# Substitutions in a minibinder against a bacterial thioesterase family protein

The target is a bacterial protein of the thioesterase family, and the sequence here may be a single domain of it. The site is mostly helical, with hydrophobic side chains bordered by charged ones.

Target sequence: MNAANALPRRSAEEQLRLEKVLRDMFEHRICFNEVLGFRVESFDPAAASLSFAMRPDLVGHYLHGRLHGGVISAALDTVGGFAATVGIGEKFCGDSAIEVAHRFGRVGTVDLRVDYLQPGIGKRFLATGRITRLGGRIASAQMTLENETGVLIATGCGSYVIS

The starting design, a 68-residue minibinder: MRREPPTREEMEEAVRRIRELAEGGSPEYERLVEELARMLRRLPLDGFEGAVIEARLELLEEDARRRR

In silico complex, binder last:
Amino acid sequence: MNAANALPRRSAEEQLRLEKVLRDMFEHRICFNEVLGFRVESFDPAAASLSFAMRPDLVGHYLHGRLHGGVISAALDTVGGFAATVGIGEKFCGDSAIEVAHRFGRVGTVDLRVDYLQPGIGKRFLATGRITRLGGRIASAQMTLENETGVLIATGCGSYVIS
Amino acid sequence: MRREPPTREEMEEAVRRIRELAEGGSPEYERLVEELARMLRRLPLDGFEGAVIEARLELLEEDARRRR
């Protein structure tokens, strides 16, 4: 890598500060995310990830032990929004943690399309998202939801206001 | 003041205030940051916008402590 062509990145310490606040936001400060039990698994911009465990409260068909379709949609939507915040941090990789946090503005879903591919069966689920386009006001993301054995339960694509 | 959710304008003003304090260098900076944080946390901050305000406050409070 030719260092003369790279923008200065925030320090590793500042990156950890940003990741800590993003973790707190998406695991705890957004109340619905805490209700669903999300945990942040990856801050990789190519594969930003959240996980959660199966619980009786998440079941859609009480005799079948599978995730409610609304839970599947919520996980895809949330990881899309998470991917957008990770993507902003990467786009402005030289900004301090607080400067990146100032750029989040108001993140809200514009649209979401979900393809339900397999029953939501499993003990634990991994939602993964990546930004496919990051504009000034709108981010586009693609997302997947898998169970702990790698079965692809659903895919999604969505658009998010990011300003 | 009522216990209503903050307006967008109130939240944006809180963010601006936090940024201004982060740029300050006064000996009382840490105390002022903590007072502002306490005041803002009494607002019923919900959803993503509330989470962003809390994240910014946490970073500002941490910066103040590191500067002593």

No binder here has been made or assayed, so all structures and binding effects are predictions. Each trial modifies the working design, meaning the best one so far, and is compared with it.

## Trial 1: E49Q

E49Q is predicted to be deleterious. Binder E49, in helix 3, only grazes target R106, yet the glutamine variant cannot be placed reliably. Losing a negative charge near that arginine may matter, though so faint a contact explains little.

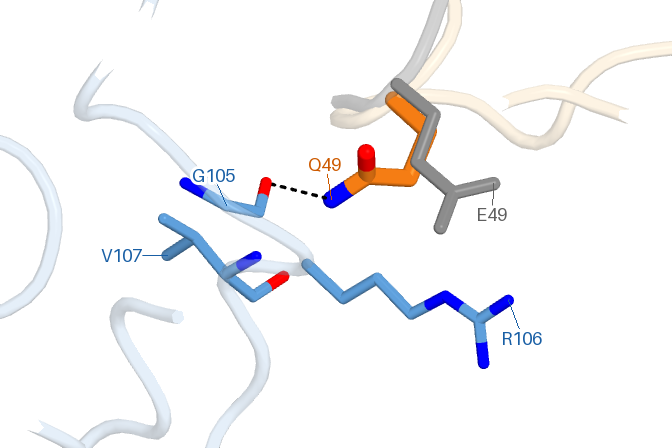
E49Q beside target G105, R106 and V107, with the old side chain gray, the new one orange and target residues blue. Each close-up shows one of several predicted models, with close polar atoms joined by dashes; the discussion ignores those that don't recur across predictions.

## Trial 2: F48W and D63L

With F48W and D63L together, predicted binding is reduced. Both lie in helix 3, where F48 nestles among target M25, F26, T85, F104 and V107, and D63 forms a salt bridge with target R17. The variant's binding mode is uncertain. Tryptophan may crowd the pocket and leucine cannot pair with arginine, but their effects are not separated.

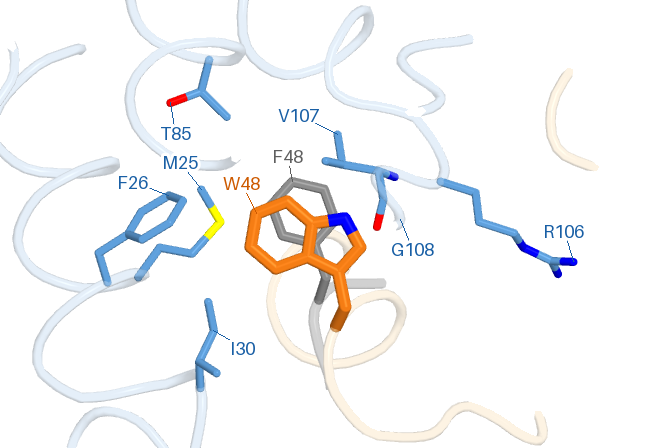
F48W with target M25, F26, I30, T85 and V107.

## Trial 3: E58A

E58A is predicted to be roughly neutral and is not kept. In helix 3, E58 bridges to target K20 and R29 but also sits near the like-charged D24. Alanine may remove attraction and repulsion in similar measure, although the model gives no dependable pose to check this against.

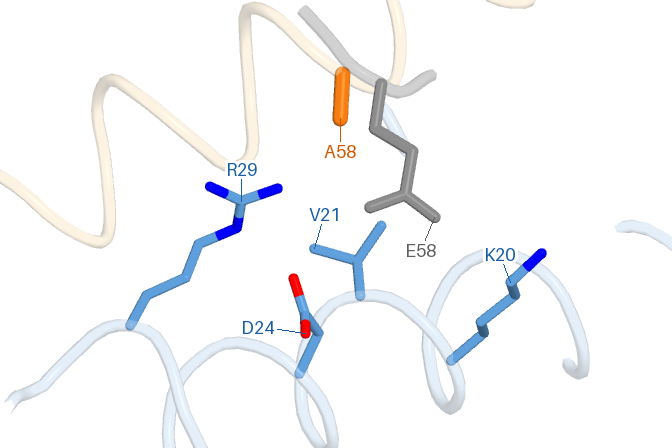
E58A with target K20, V21, D24 and R29.

## Trial 4: G47F

G47F is inferior by the score. This loop glycine brushes target I30, and the phenylalanine variant has no clear placement. The loop may need glycine's flexibility, or lack room for a ring.

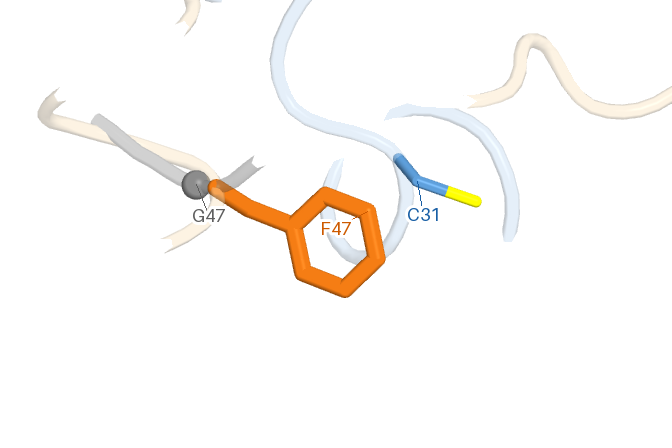
G47F near target C31.

## Trial 5: D63A

The D63A variant is expected to be a weaker binder. Alanine cannot make the salt bridge to target R17, and the pose becomes uncertain. As a lone substitution, it suggests that the aspartate helps secure this end of helix 3.

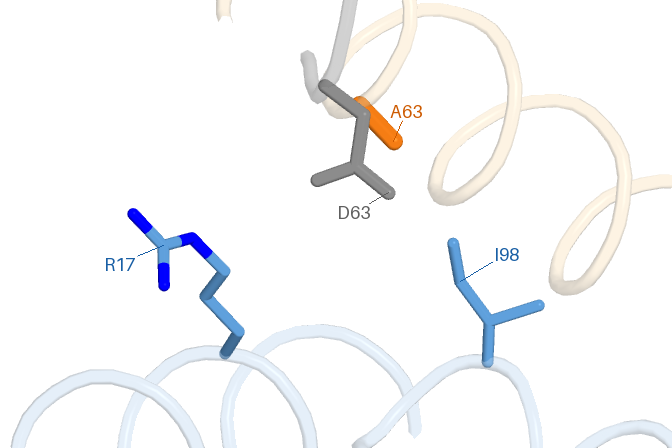
D63A with target R17 and I98.

## Trial 6: F48L and E49D

Combining F48L with E49D makes the design less likely to bind, by the model. Leucine would fill less of the pocket around target M25 and F104, while aspartate keeps the charge near target R106 with a shorter reach. With two changes and an unresolved pose, neither can be singled out.

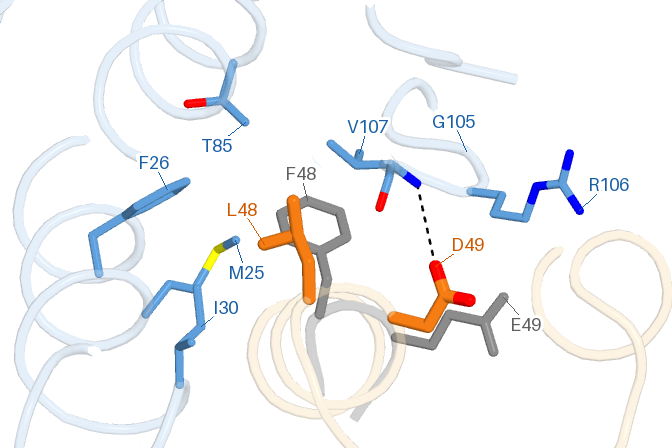
F48L and E49D with target M25, F26, T85 and R106.

## Trial 7: E35D

Predicted binding is improved by E35D, and this variant becomes the working design. E35, in helix 2, has no consistent target contact, whereas D35 lightly meets target H102. Binder L32 now also rests on H102, and binder R3 reaches target H28, at the price of approaching the like-charged target R29. The shorter side chain may let helix 2 settle closer, since its own contact seems too faint to explain the gain.

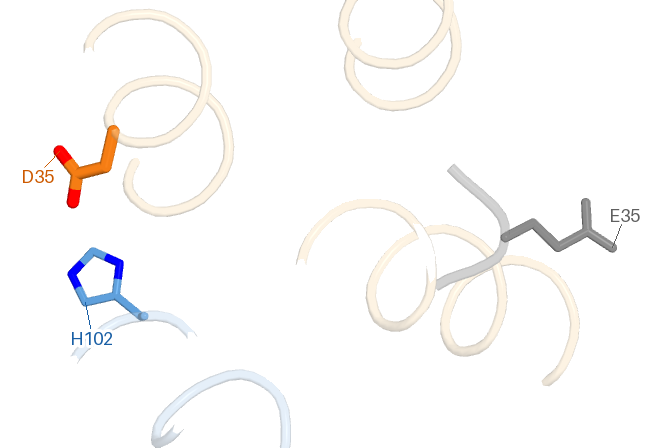
E35D in an overlay with target H102.

## Trial 8: E28R and F48R

E28R plus F48R is far inferior by the score. In helix 2, E28 lies near target E99, so reversing its charge could relieve a repulsion. F48R, however, puts a charge where a ring fills a hydrophobic pocket. No reliable complex emerges, and this pair alone cannot assign the loss.

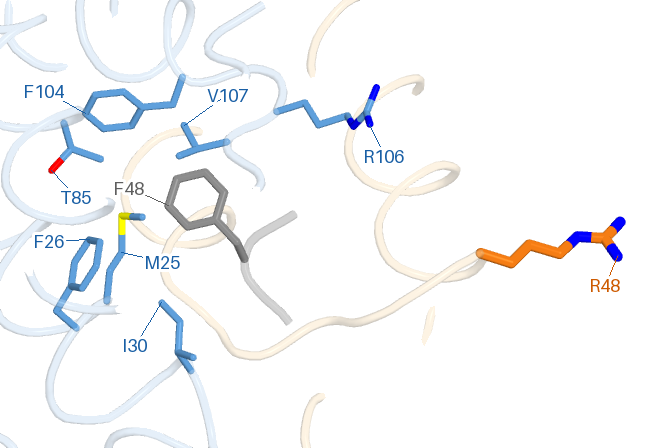
F48R in an overlay with target M25, F26, T85, F104 and V107.

## Trial 9: F48R

F48R alone is predicted to be strongly deleterious, so it suffices to account for the previous result. The contacts with target M25, F26, F104 and their neighbours give way to an undefined pose. Burying arginine among these side chains probably costs its hydration without supplying a partner for its charge.

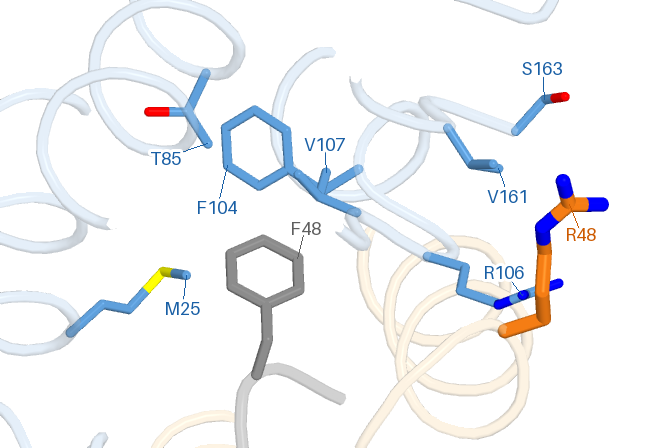
F48R in an overlay with target M25, T85, F104 and V107.

## Trial 10: L59F

With L59F, the design is expected to be a much weaker binder. L59, in helix 3, fits against target R17, V21, A97 and I98, and also makes a backbone hydrogen bond with R17. Phenylalanine leaves the placement unclear. It is hydrophobic too, so size or shape is the likelier problem.

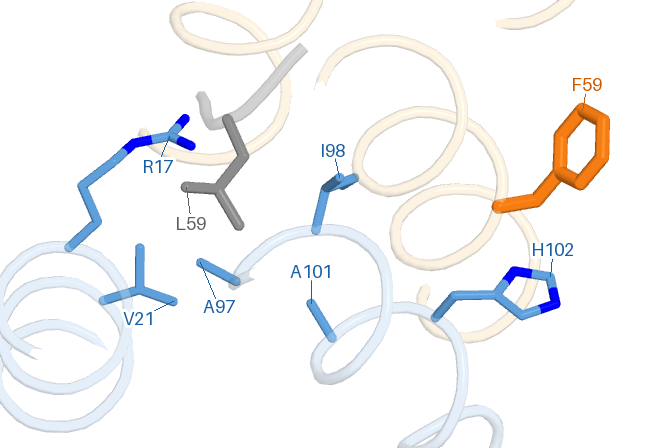
L59F in an overlay with target R17, V21, A97 and I98.

## Trial 11: M1W and V52I

Predicted binding is reduced when M1W accompanies V52I. The N-terminal M1 skims target E34, while V52 in helix 3 presses against target F104. Isoleucine's extra carbon might crowd that contact, but the pose is uncertain and the tryptophan could also be responsible.

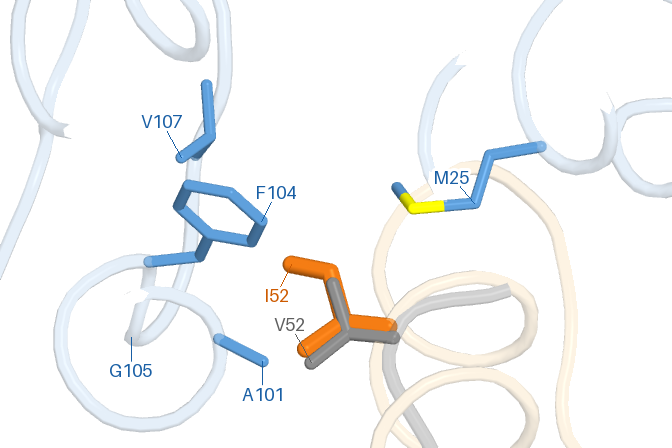
V52I with target M25, A101, F104 and G105.

## Trial 12: M1E and E62G

M1E with E62G leaves the design much less likely to bind, by the model. M1E brings a negative charge near target E34. E62G removes a salt bridge to target R17 and may loosen helix 3, since glycine favors helices poorly. Either could contribute to the poorly defined complex.

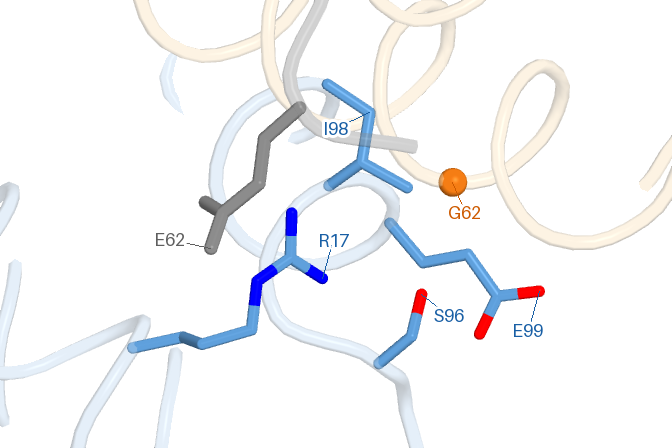
E62G in an overlay with target R17, S96, I98 and E99.

## Trial 13: E62D and D63S

The pairing of E62D and D63S is far inferior by the score. Both original residues form salt bridges with target R17. Shortening one and neutralizing the other plausibly weakens that arrangement, though the model offers no trustworthy pose to show how.

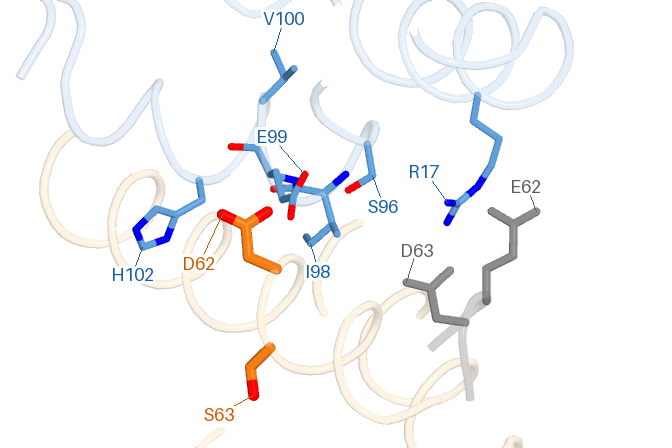
E62D and D63S in an overlay with target R17, I98 and E99.

## Trial 14: E49L and R56V

E49L and R56V together are far superior by the score, and both join E35D in the working design. E49, which by now lies against target R106, becomes a leucine that just reaches target G105. R56, in helix 3, contacts target I98, A101 and H102 and hydrogen-bonds to the backbone of the latter two. Valine retains only packing against H102.

Helix 2 meanwhile gains contacts: binder Y29 meets target I98, and D35 forms a salt bridge with target R106. Binder R38 replaces R42 as the like charge near R106, and binder R3 leaves target H28 and R29. Removing the long arginine may make room for helix 2, and removing the glutamate may free R106 for D35, but neither substitution is tested alone.

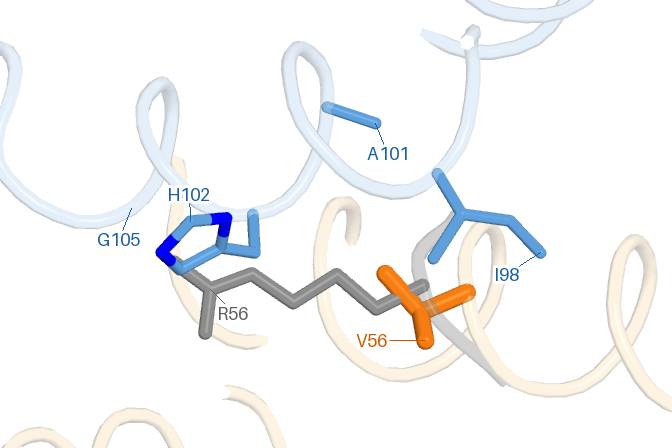
R56V with target I98, A101, H102 and G105.

## Trial 15: L59Y

L59Y sharply reduces predicted binding. Leucine's fit against target R17, V21, A97 and I98 is replaced by an uncertain pose. As with phenylalanine, the ring seems a poor match for this space, and a hydroxyl does not compensate.

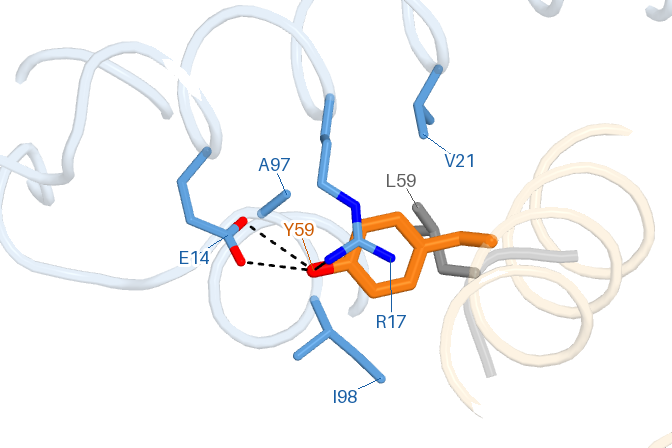
L59Y with target R17, V21, A97 and I98.

## Trial 16: L43F

L43F is predicted to be deleterious. Loop residue L43 leans on target R106, but phenylalanine makes no lasting contact with the target. Binder L59 also loses its packing against target R17, which suggests a shift extending beyond the loop.

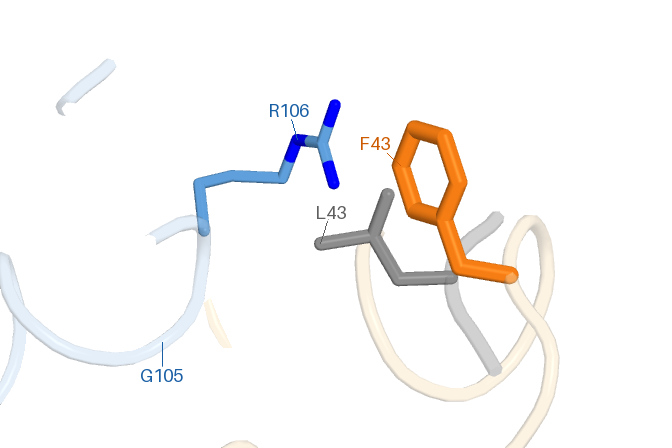
L43F with target G105 and R106.

## Trial 17: R2Y and L59W

A much weaker binder is expected from R2Y with L59W. Near the N terminus, R2 has only glancing contact with target H28, C31 and E34, whereas L59 is well packed. The variant cannot be placed with confidence. Tryptophan is the likelier cause, given the other aromatics at 59, but R2Y is not isolated.

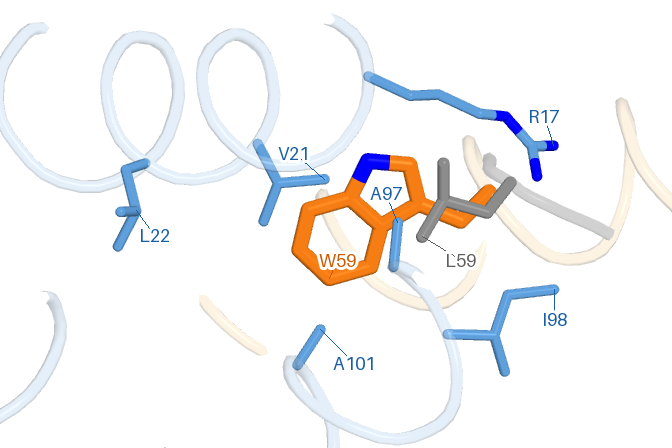
L59W in an overlay with target R17, V21, A97 and I98.

## The resulting design

The best design carries E35D, E49L and R56V. It is far superior to the start by the score, and its interface is predicted with confidence.

Final sequence: MRREPPTREEMEEAVRRIRELAEGGSPEYERLVEDLARMLRRLPLDGFLGAVIEAVLELLEEDARRRR

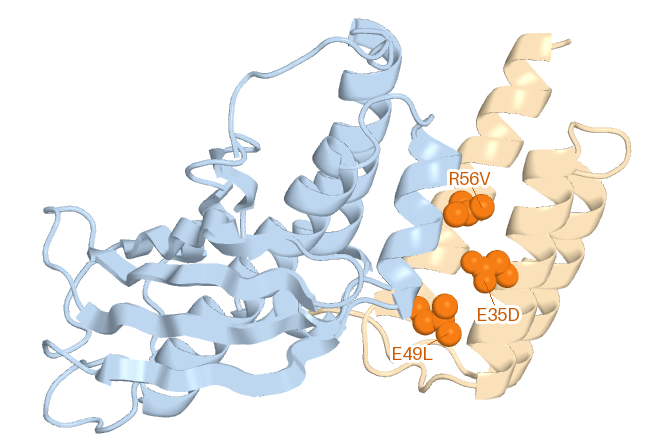
The whole final complex, with the target pale blue, the binder pale orange and side chains that differ from the start as orange spheres.

## What this target wants from a binder

The predictions favor hydrophobic side chains of well-matched size along helix 3. Phenylalanine at binder position 48 fills the pocket of target M25, F26, I30, T85, F104 and V107, with V52 packed alongside. Leucine at 59 fits against target V21, A97 and I98.

They also favor acidic partners for the target's basic residues, particularly binder E62 and D63 at target R17. Binder E54 and E58 pair with target R29, although E58 appears dispensable.

Helix 2 supplies a second surface, with binder Y29, L32, L36 and M39 covering target I98 and H102. Aspartate at 35 hydrogen-bonds to H102 and pairs with R106, in a design where leucine at 49 and valine at 56 are favored as a pair.

The changes to avoid, by these predictions, are arginine at 48, aromatic rings at 59, phenylalanine at 43 or 47, and loss of the acidic side chains facing target R17.